# Fitting a helical minibinder to SsrA-binding protein

The surface this binder covers on SsrA-binding protein from *Mycoplasmoides gallisepticum* centres on a patch of strands bearing tyrosine, isoleucine and leucine side chains. Around it lie lysines, arginines and an aspartate-bearing loop. The binder is a 70-residue, three-helix protein that meets this surface with its first two helices.

Target sequence: MRLLVNNKKAKYNYELLDKYEAGISLSGNEVKSLALHHGKLDDSYVIIRKNEAYLLNLLIPKYKFDTSKVLNETRTRKLLLHKSEILKIDLIKKQHSLVIIPYQIYFVNNKIKVSIYLARPKKRYDKRQTIKEREINKKIRKY

Starting binder: EEEEFERFVRALTRLQALLRELELTDEEYQRFNEQFAEMIRALENGEDFEHIARNIERELEEIRRAQEQQ

This is the structural model for those sequences.
């Protein structure tokens, strides 16, 4: 496994729960740019729509020697997952009000893969403060 | 439907581009990440995401104006 992109903010911003591995279809120039470690996932999300998974806002800067017309560097990219996985993710996400966060992009077995997580946003400054808020919310829910 | 999804993608992409260009504190990043998560859940649940998007844009512009005055 060779790491290409790491979402450095993921574990800081989110409670990461279930992990899944997806394929992704990229152009040769996008692969070259990722191989230079220029990709960014910090502001990316995965959504499920019409039983397909899409990676939004993955930034892949244009490769230096790309003379083609400009591709959108943050174009929406379809993730390759088994349909049964998409259905499972969608069900769990809705049941628990979660979001899907991409974590890493990497080479494995000459293919590019993306790890994604079901996740819940968390507060940055105080895990104890977050725990206190959960206790308050539990008391409110009893009503 | 397909027009709503395209509006959502454009809105999210635009807001994230604005966020990248600002010098945000860690607290501000956390707050916006929570709001983006709510925006996504609203789309997926068929709820109004555009109100959330307008609130995010308003807050980002407020931060931009404050930074320009410093």
């Amino acid at each position: 496994m060779r790491l290409l992109v790491n979402n450095k903010k993921a574990k800081y911003n989110y409670e990461l729960l279930d992990k899944y591995e997806a394929g992704i279809s990229l152009s040769g120039n996008e692969v070259k740019s990722l191989a230079l470690h220029h990709g960014k996932l910090d502001d990316s999300y995965v959504i499920i729509r019409k039983n397909e998974a899409y990676l939004l806002n993955l930034l892949i800067p244009k490769y230096k020697f790309d003379t083609s017309k400009v591709l959108n560097e943050t174009r929406t990219r379809k993730l390759l997952l088994h349909k049964s996985e998409i259905l499972k993710i969608d069900l769990i996400k809705k049941q628990h009000s979660l979001v899907i966060i991409p974590y890493q992009i990497y080479f494995v077995n000459n293919k590019i893969k993306v790890s994604i997580y079901l996740a819940r946003p968390k507060k940055r400054y105080d895990k104890r403060q977050t725990i206190k808020e959960r206790e308050i919310n539990k008391k409110i829910r009893k009503y | 439907e397909e027009e709503e999804f395209e509006r959502f993608v454009r809105a999210l992409t635009r807001l994230q581009a604005l966020l990248r260009e600002l010098e945000l504190t860690d607290e501000e990043y956390q707050r916006f990440n929570e709001q983006f998560a709510e925006m996504i859940r609203a789309l997926e649940n068929g709820e109004d995401f555009e109100h959330i998007a307008r609130n995010i844009e308003r807050e980002l512009e407020e931060i931009r104006r404050a930074q320009e005055q410093q």

None of these binders has been made or tested; all structures and binding effects are predictions. Each variant is built from, and compared with, the best design so far, called the working design.

## p.Arg20Thr

Binder Arg20, on the first helix, forms a salt bridge with target Asp43. Does a threonine here deserve priority when choosing binders to make?

No, predicted binding falls, and the starting design stays. The variant has no reliable placement on the target. A plausible cause is that short, neutral threonine cannot replace arginine's charge pairing.

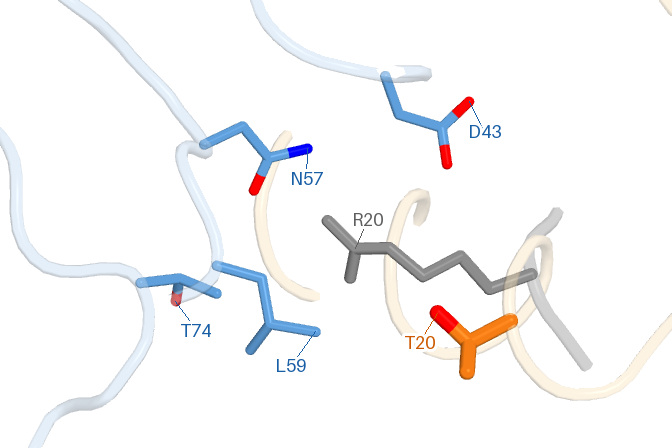
The p.Arg20Thr site, with the old side chain in gray, the new one in orange, and target Asp43, Asn57, Leu59 and Thr74 in blue. The close-ups each come from a single predicted structure, whose polar contacts are dashed; the text counts only contacts that most of the models share.

## p.Phe5Trp and p.Glu44Lys

Binder Phe5 rests against target Ile47 and Arg49, while binder Glu44 forms a salt bridge with target Lys93. How does a variant with tryptophan and lysine in their places fare?

It fares worse in the prediction, and its position on the target is uncertain. Lysine may repel Lys93, or the larger ring may fit poorly, but the effects cannot be separated.

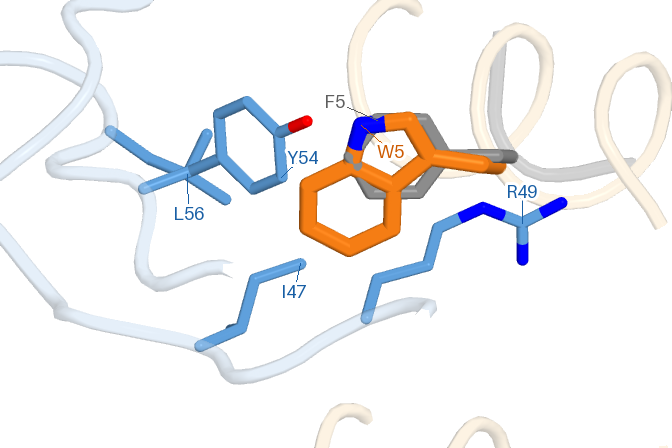
The p.Phe5Trp site, with the variant laid onto the earlier pose beside target Ile47, Arg49, Tyr54 and Leu56.

## p.Gln30His and p.Ile40Arg

On the binder's second helix, Gln30 hydrogen-bonds to the backbone of target Lys122, and Ile40 lies against target Tyr45 and Ile47. Do histidine at 30 and arginine at 40 improve binding?

No, the variant is predicted to bind worse, with no dependable bound arrangement. Putting a charge against a hydrophobic patch is a likely problem, although histidine could also contribute.

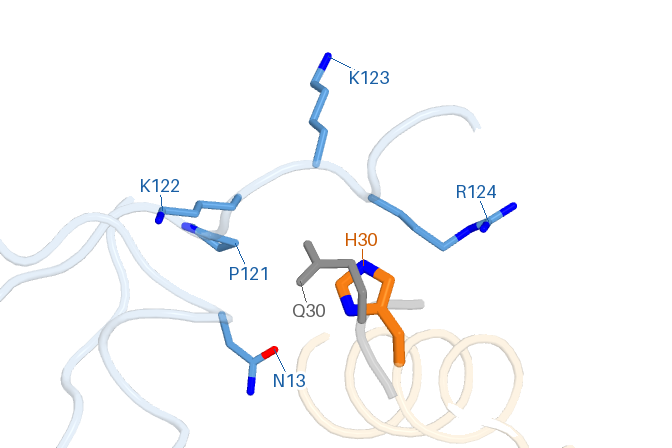
The p.Gln30His site with target Asn13 and Pro121 through Arg124.

## p.Glu1Trp and p.Phe36Asp

The backbone of binder Glu1 hydrogen-bonds to target Arg49, and binder Phe36 leans on target Tyr45. Would tryptophan at 1 and aspartate at 36 make a stronger or weaker candidate?

Weaker, the prediction suggests, so the starting design remains. The new contacts are too uncertain to read. Burying aspartate beside Tyr45 could be costly, though neither mutation is tried alone.

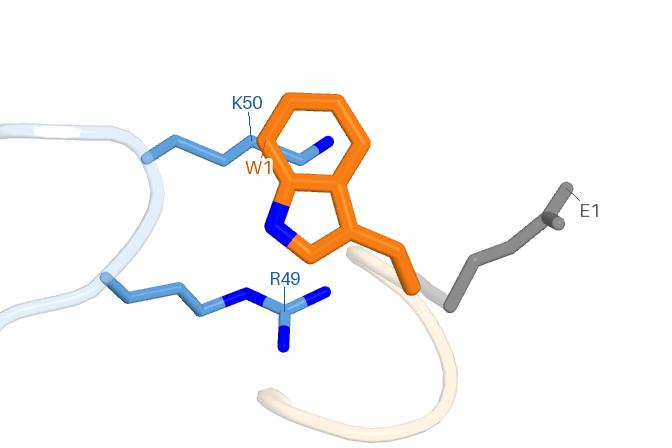
The p.Glu1Trp site, with the variant laid onto the earlier pose near target Arg49 and Lys50.

## p.Gln16Lys

Binder Gln16 hydrogen-bonds to the backbone of target Asp43 and touches both that residue and Asn57. Does changing it to lysine weaken the binder?

No, predicted binding is far stronger, and this becomes the working design. Lys16 lies against target Asp43 and Tyr45 and hydrogen-bonds to the tyrosine, while binder Ile40 loses contact with target Ile47. Lysine's long chain and positive tip probably suit this aromatic and acidic pair, although no salt bridge from it is modelled.

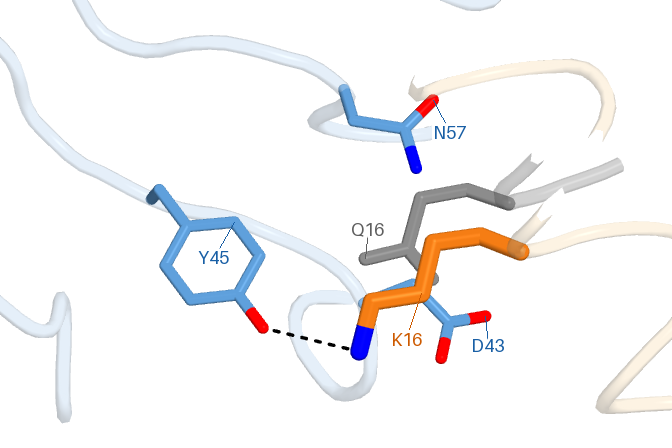
The p.Gln16Lys site with target Asp43, Tyr45 and Asn57.

## p.Tyr29Ile

In the working design, binder Tyr29 hydrogen-bonds to target Lys9 and presses against Lys9 and Asn13. True or false: with isoleucine here, the binder holds less tightly?

False; it is predicted to bind far more tightly, and Ile29 is carried forward. The new residue only grazes Asn13, so its contacts do not explain the gain. Perhaps removing the bulky ring lets the helix settle more comfortably.

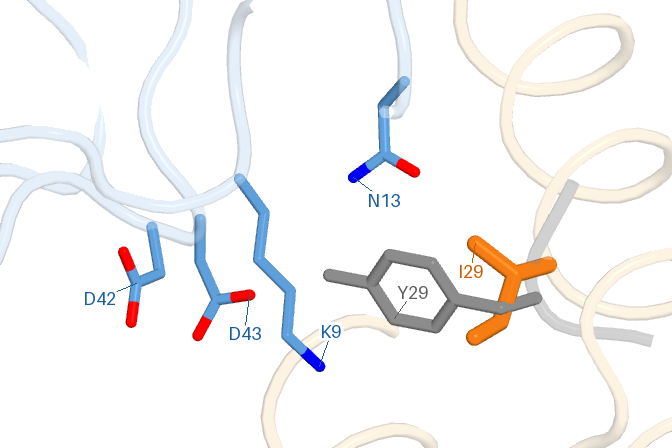
The p.Tyr29Ile site with target Lys9, Asn13, Asp42 and Asp43.

## p.Ile29Leu

Binder Ile29 just reaches target Asn13. Is its isomer leucine worth prioritizing?

Not particularly; predicted binding is about unchanged, and isoleucine stays. Leu29 sits against target Tyr12, and binder Gln30 gains a hydrogen bond to the backbone of target Arg124. Either aliphatic side chain seems to suit this spot better than tyrosine.

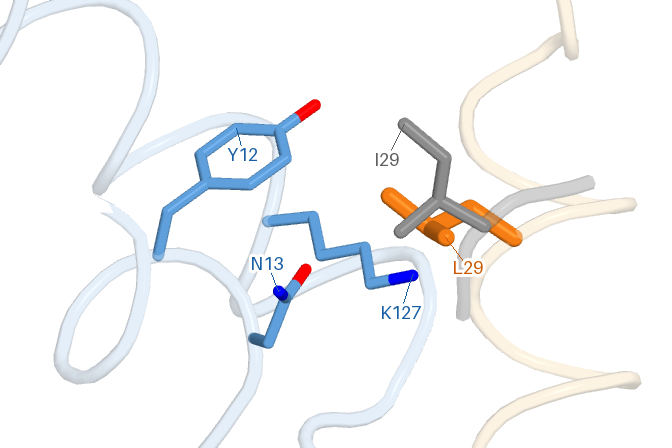
The p.Ile29Leu site with target Tyr12, Asn13 and Lys127.

## p.Lys16Phe

Binder Lys16 contacts target Asp43 and Tyr45, donating a hydrogen bond to the latter. How does phenylalanine fare in its place?

It fares far worse in the prediction. The ring touches target Asp43, Tyr45 and Asn57, but the hydrogen bond is gone, and binder Leu12 loses its contact with Tyr45. Together with the glutamine result, this suggests that the site favors a positively charged donor over hydrophobic bulk.

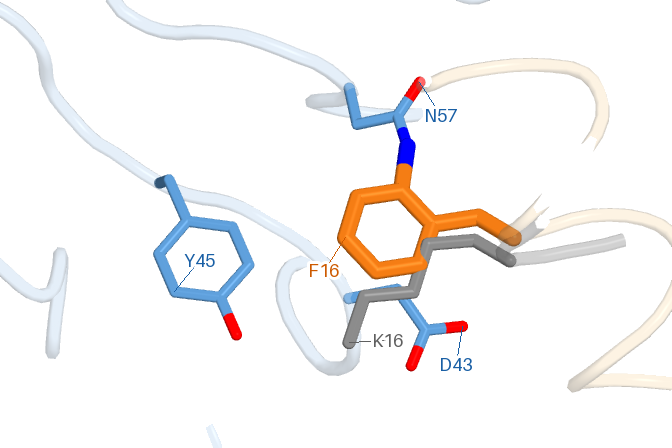
The p.Lys16Phe site with target Asp43, Tyr45 and Asn57.

## p.Phe5Arg and p.Arg41Ser

Binder Phe5 now nestles among target Ile47, Arg49, Leu56 and Thr76. Binder Arg41 touches target Ser97 and hydrogen-bonds to its backbone. Do arginine at 5 and serine at 41 improve binding?

No, computed binding is far worse, and no trustworthy placement emerges. Arg5 would bring a charge into a largely hydrophobic site next to Arg49, while serine may be too short to reach Ser97. Either could matter.

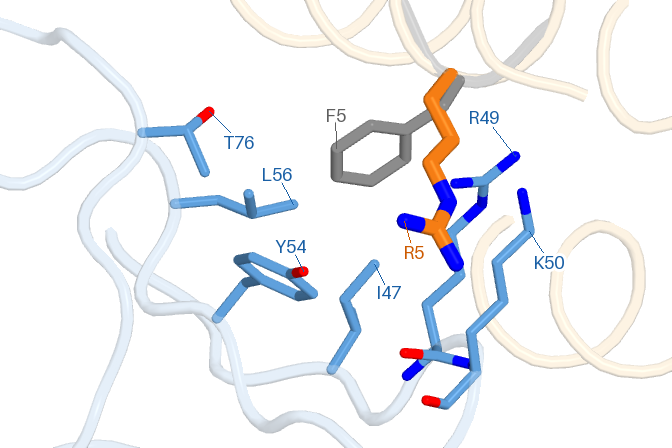
The p.Phe5Arg site, with the variant laid onto the earlier pose near target Ile47, Arg49, Leu56 and Thr76.

## p.Ala37Gly

Binder Ala37 lightly brushes target Val99 and Pro121. Would glycine make a stronger or weaker candidate?

Neither; it looks equivalent in the prediction, and alanine stays. Gly37 still skims Val99, and binder Asn33 gains contact with Pro121. The methyl group apparently contributes little.

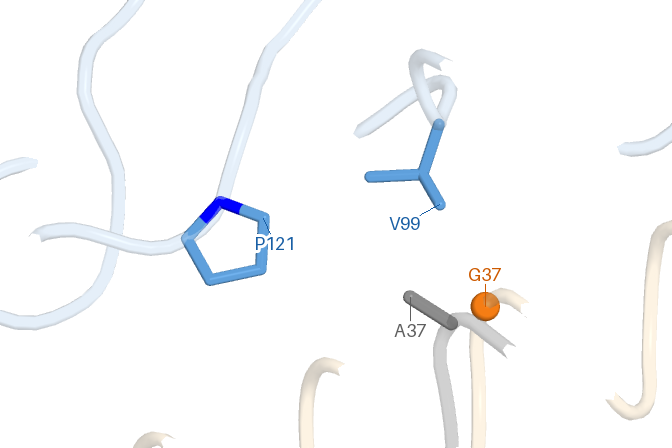
The p.Ala37Gly site with target Val99 and Pro121.

## p.Gln30Trp

Binder Gln30 lies along target Lys123 and Arg124. Does a bulky tryptophan make this a weaker binder?

Not weaker, just about equivalent as modelled, and it is not kept. Trp30 touches target Tyr12, Asn13, Lys122 and Lys123 and hydrogen-bonds to Asn13, while binder Glu34 also reaches Lys123. This loop-lined edge may accommodate a large ring without rewarding it.

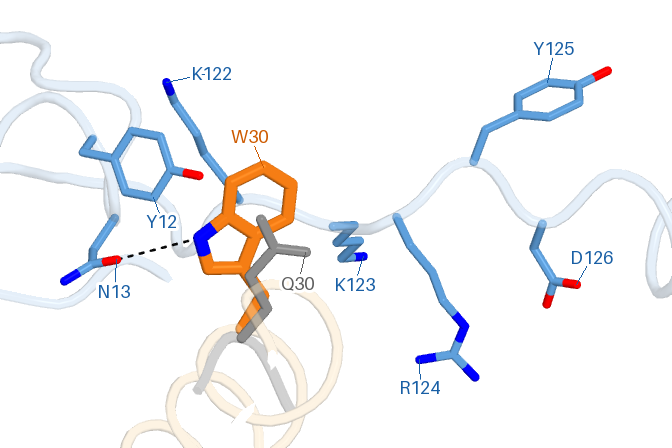
The p.Gln30Trp site with target Tyr12, Asn13 and Lys122 through Asp126.

## p.Gln30Thr

The same binder glutamine, beside target Lys123 and Arg124, now shrinks to threonine. True or false: this variant binds less tightly than the working design?

False; predicted binding is roughly equal, and Gln30 stays. Threonine makes only glancing contact with target Lys122, Lys123 and Arg124. With large and small replacements doing equally well, packing here probably matters little.

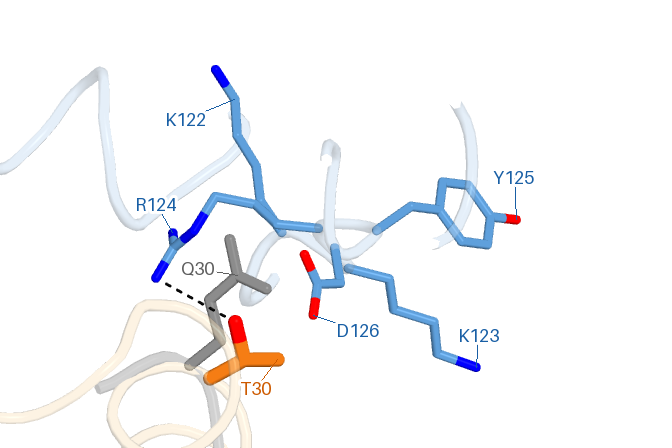
The p.Gln30Thr site with target Lys122 through Asp126.

## p.Phe5Val

Binder Phe5 contacts target Ile47, Arg49, Leu56 and Thr76. Should a variant with the smaller valine take priority?

There is no particular reason, as expected binding is about the same, and Phe5 stays. Val5 touches only Arg49, whose salt bridge passes from binder Glu2 to Glu4. Binder Leu12 and Phe36 lose contact with target Leu56 and Tyr45, respectively. Meanwhile, binder Gln30 gains a hydrogen bond to the backbone of target Arg124, and binder Asn33 meets target Asn13. These shifts may compensate for the missing ring.

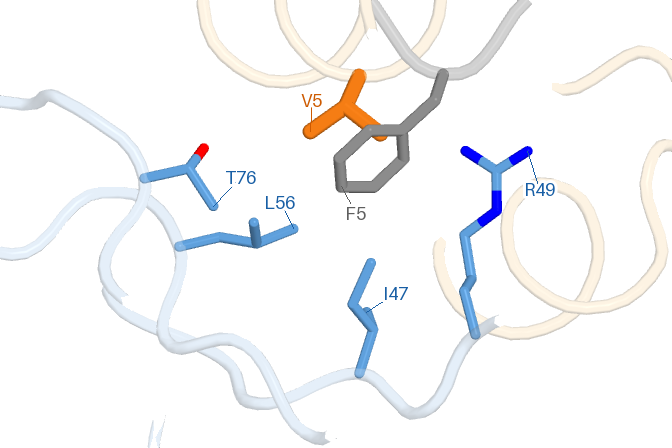
The p.Phe5Val site with target Ile47, Arg49, Leu56 and Thr76.

## p.Phe5Trp and p.Phe36Ser

Binder Phe5 occupies the site around target Ile47 and Leu56, and binder Phe36 rests on target Tyr45. How does the combination of tryptophan at 5 and serine at 36 fare?

Far worse, by prediction. Trp5 keeps the old contacts and adds target Tyr54, and binder Glu44 meets Ile47, but Ser36 scarcely reaches Tyr45. Binder Lys16 also stops packing against Tyr45, and the salt bridges from binder Glu2 to target Arg49 and binder Arg20 to target Asp43 disappear. Loosening around Tyr45 and Asp43 may explain the drop, though neither mutation can be blamed alone.

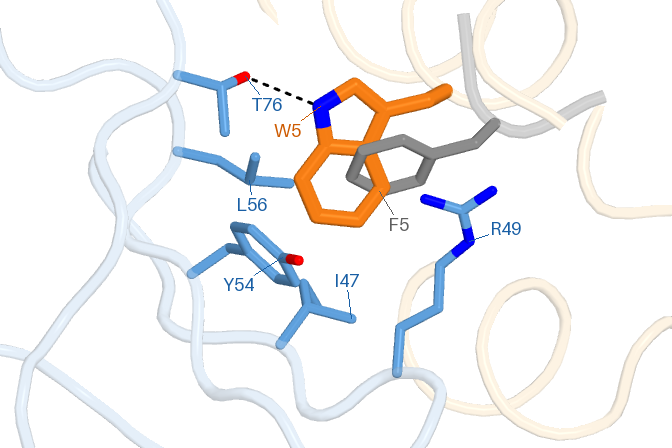
The p.Phe5Trp site with target Ile47, Arg49, Tyr54, Leu56 and Thr76.

## p.Leu43Met

Binder Leu43 makes faint contact with target Ile47. Does the more flexible methionine improve binding?

No, computed binding stays about the same, and leucine remains. Met43 brushes target Arg49 instead, so both side chains seem too peripheral here to make much difference.

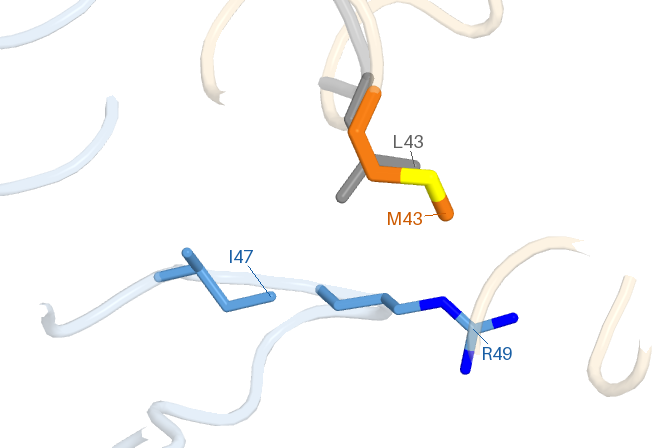
The p.Leu43Met site with target Ile47 and Arg49.

## p.Phe5Tyr and p.Arg41Ile

Binder Phe5 sits among target Ile47, Arg49, Leu56 and Thr76, while binder Arg41 touches target Ser97 and bonds to its backbone. Do tyrosine at 5 and isoleucine at 41 weaken the binder?

It is predicted to be stronger, in fact, and both mutations enter the working design. Tyr5 keeps the same neighbors, and Ile41 rests on Ser97 without the hydrogen bond. Target Arg49 trades its links to binder Glu1 and Glu2 for a salt bridge with Glu4. Binder Val9 meets target Asn57, binder Leu12 leaves Leu56, and binder Arg20 comes close to the like-charged target Lys9. These mixed changes offer no clear explanation, and the credit belongs to the pair.

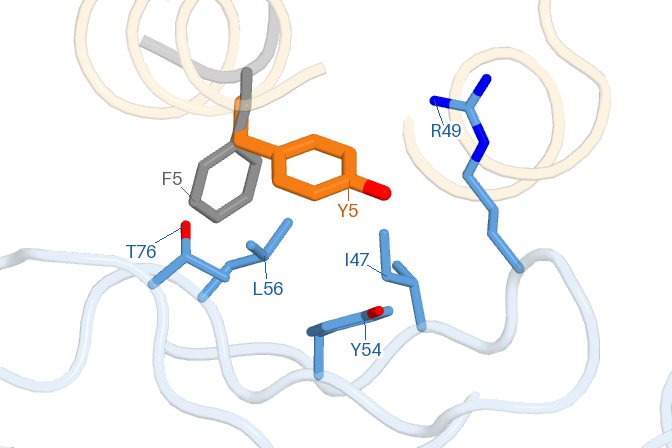
The p.Phe5Tyr site, with the old binder laid onto the new pose beside target Ile47, Arg49, Tyr54, Leu56 and Thr76.

## p.Gln35Leu and p.Ile63Val

Neither Gln35 on the binder's second helix nor Ile63 on its third consistently touches the target. Does changing them to leucine and valine make a weaker binder?

Yes, a far weaker one in the prediction, and both are discarded. The new residues also lack stable target contacts, yet the binder sits differently. Direct contacts do not explain this; altered packing between the helices is one possibility.

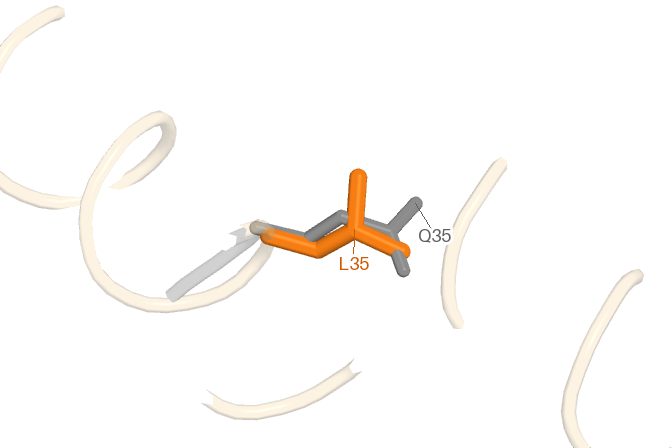
The p.Gln35Leu site, with the old binder laid onto the new pose and no target residue close enough to draw.

## The resulting design

The best design overall carries p.Phe5Tyr, p.Gln16Lys, p.Tyr29Ile and p.Arg41Ile. It is predicted to bind far better than the starting binder, and its interface is modelled with confidence.

Final sequence: EEEEYERFVRALTRLKALLRELELTDEEIQRFNEQFAEMIIALENGEDFEHIARNIERELEEIRRAQEQQ

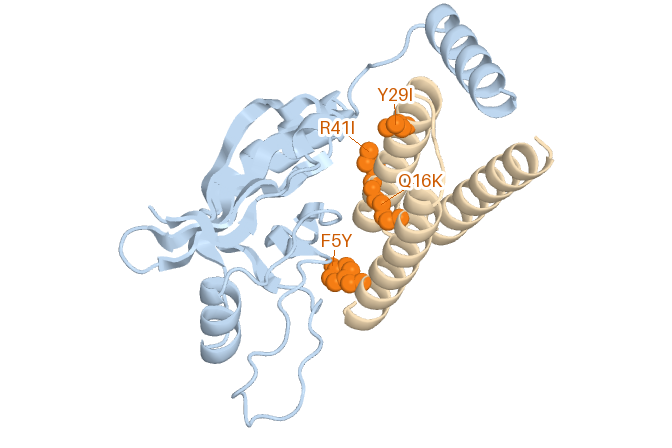
The final complex, with the target in pale blue, the binder in pale orange and side chains that differ from the start as orange spheres.

## What this target wants from a binder

The predictions favor hydrophobic cover over the target's strands. Binder Tyr5, Phe8, Leu12, Ile40 and Leu43 together cover target Tyr45, Ile47, Leu56 and Val99. Position 5 accepts phenylalanine or valine, and does best as tyrosine paired with Ile41.

The clearest single preferences are for lysine at binder position 16, beside target Asp43 and Tyr45, and for isoleucine or leucine over tyrosine at 29. Around the rim, the favored design pairs binder Glu1, Glu4, Asp26 and Glu44 with target Lys50, Arg49, Arg124 and Lys93, respectively, and binder Arg20 with target Asp43. Binder positions 30, 37 and 43 tolerate the single mutations tried.

The predictions argue against phenylalanine at 16 and threonine at 20. More tentatively, since the evidence comes from paired mutations, they discourage arginine at 5 or 40, tryptophan at 5, small polar or acidic replacements for Phe36, and charge reversal at 44. Binder positions 35 and 63 also call for care, because changing them together sharply lowers predicted binding even though neither steadily touches the target.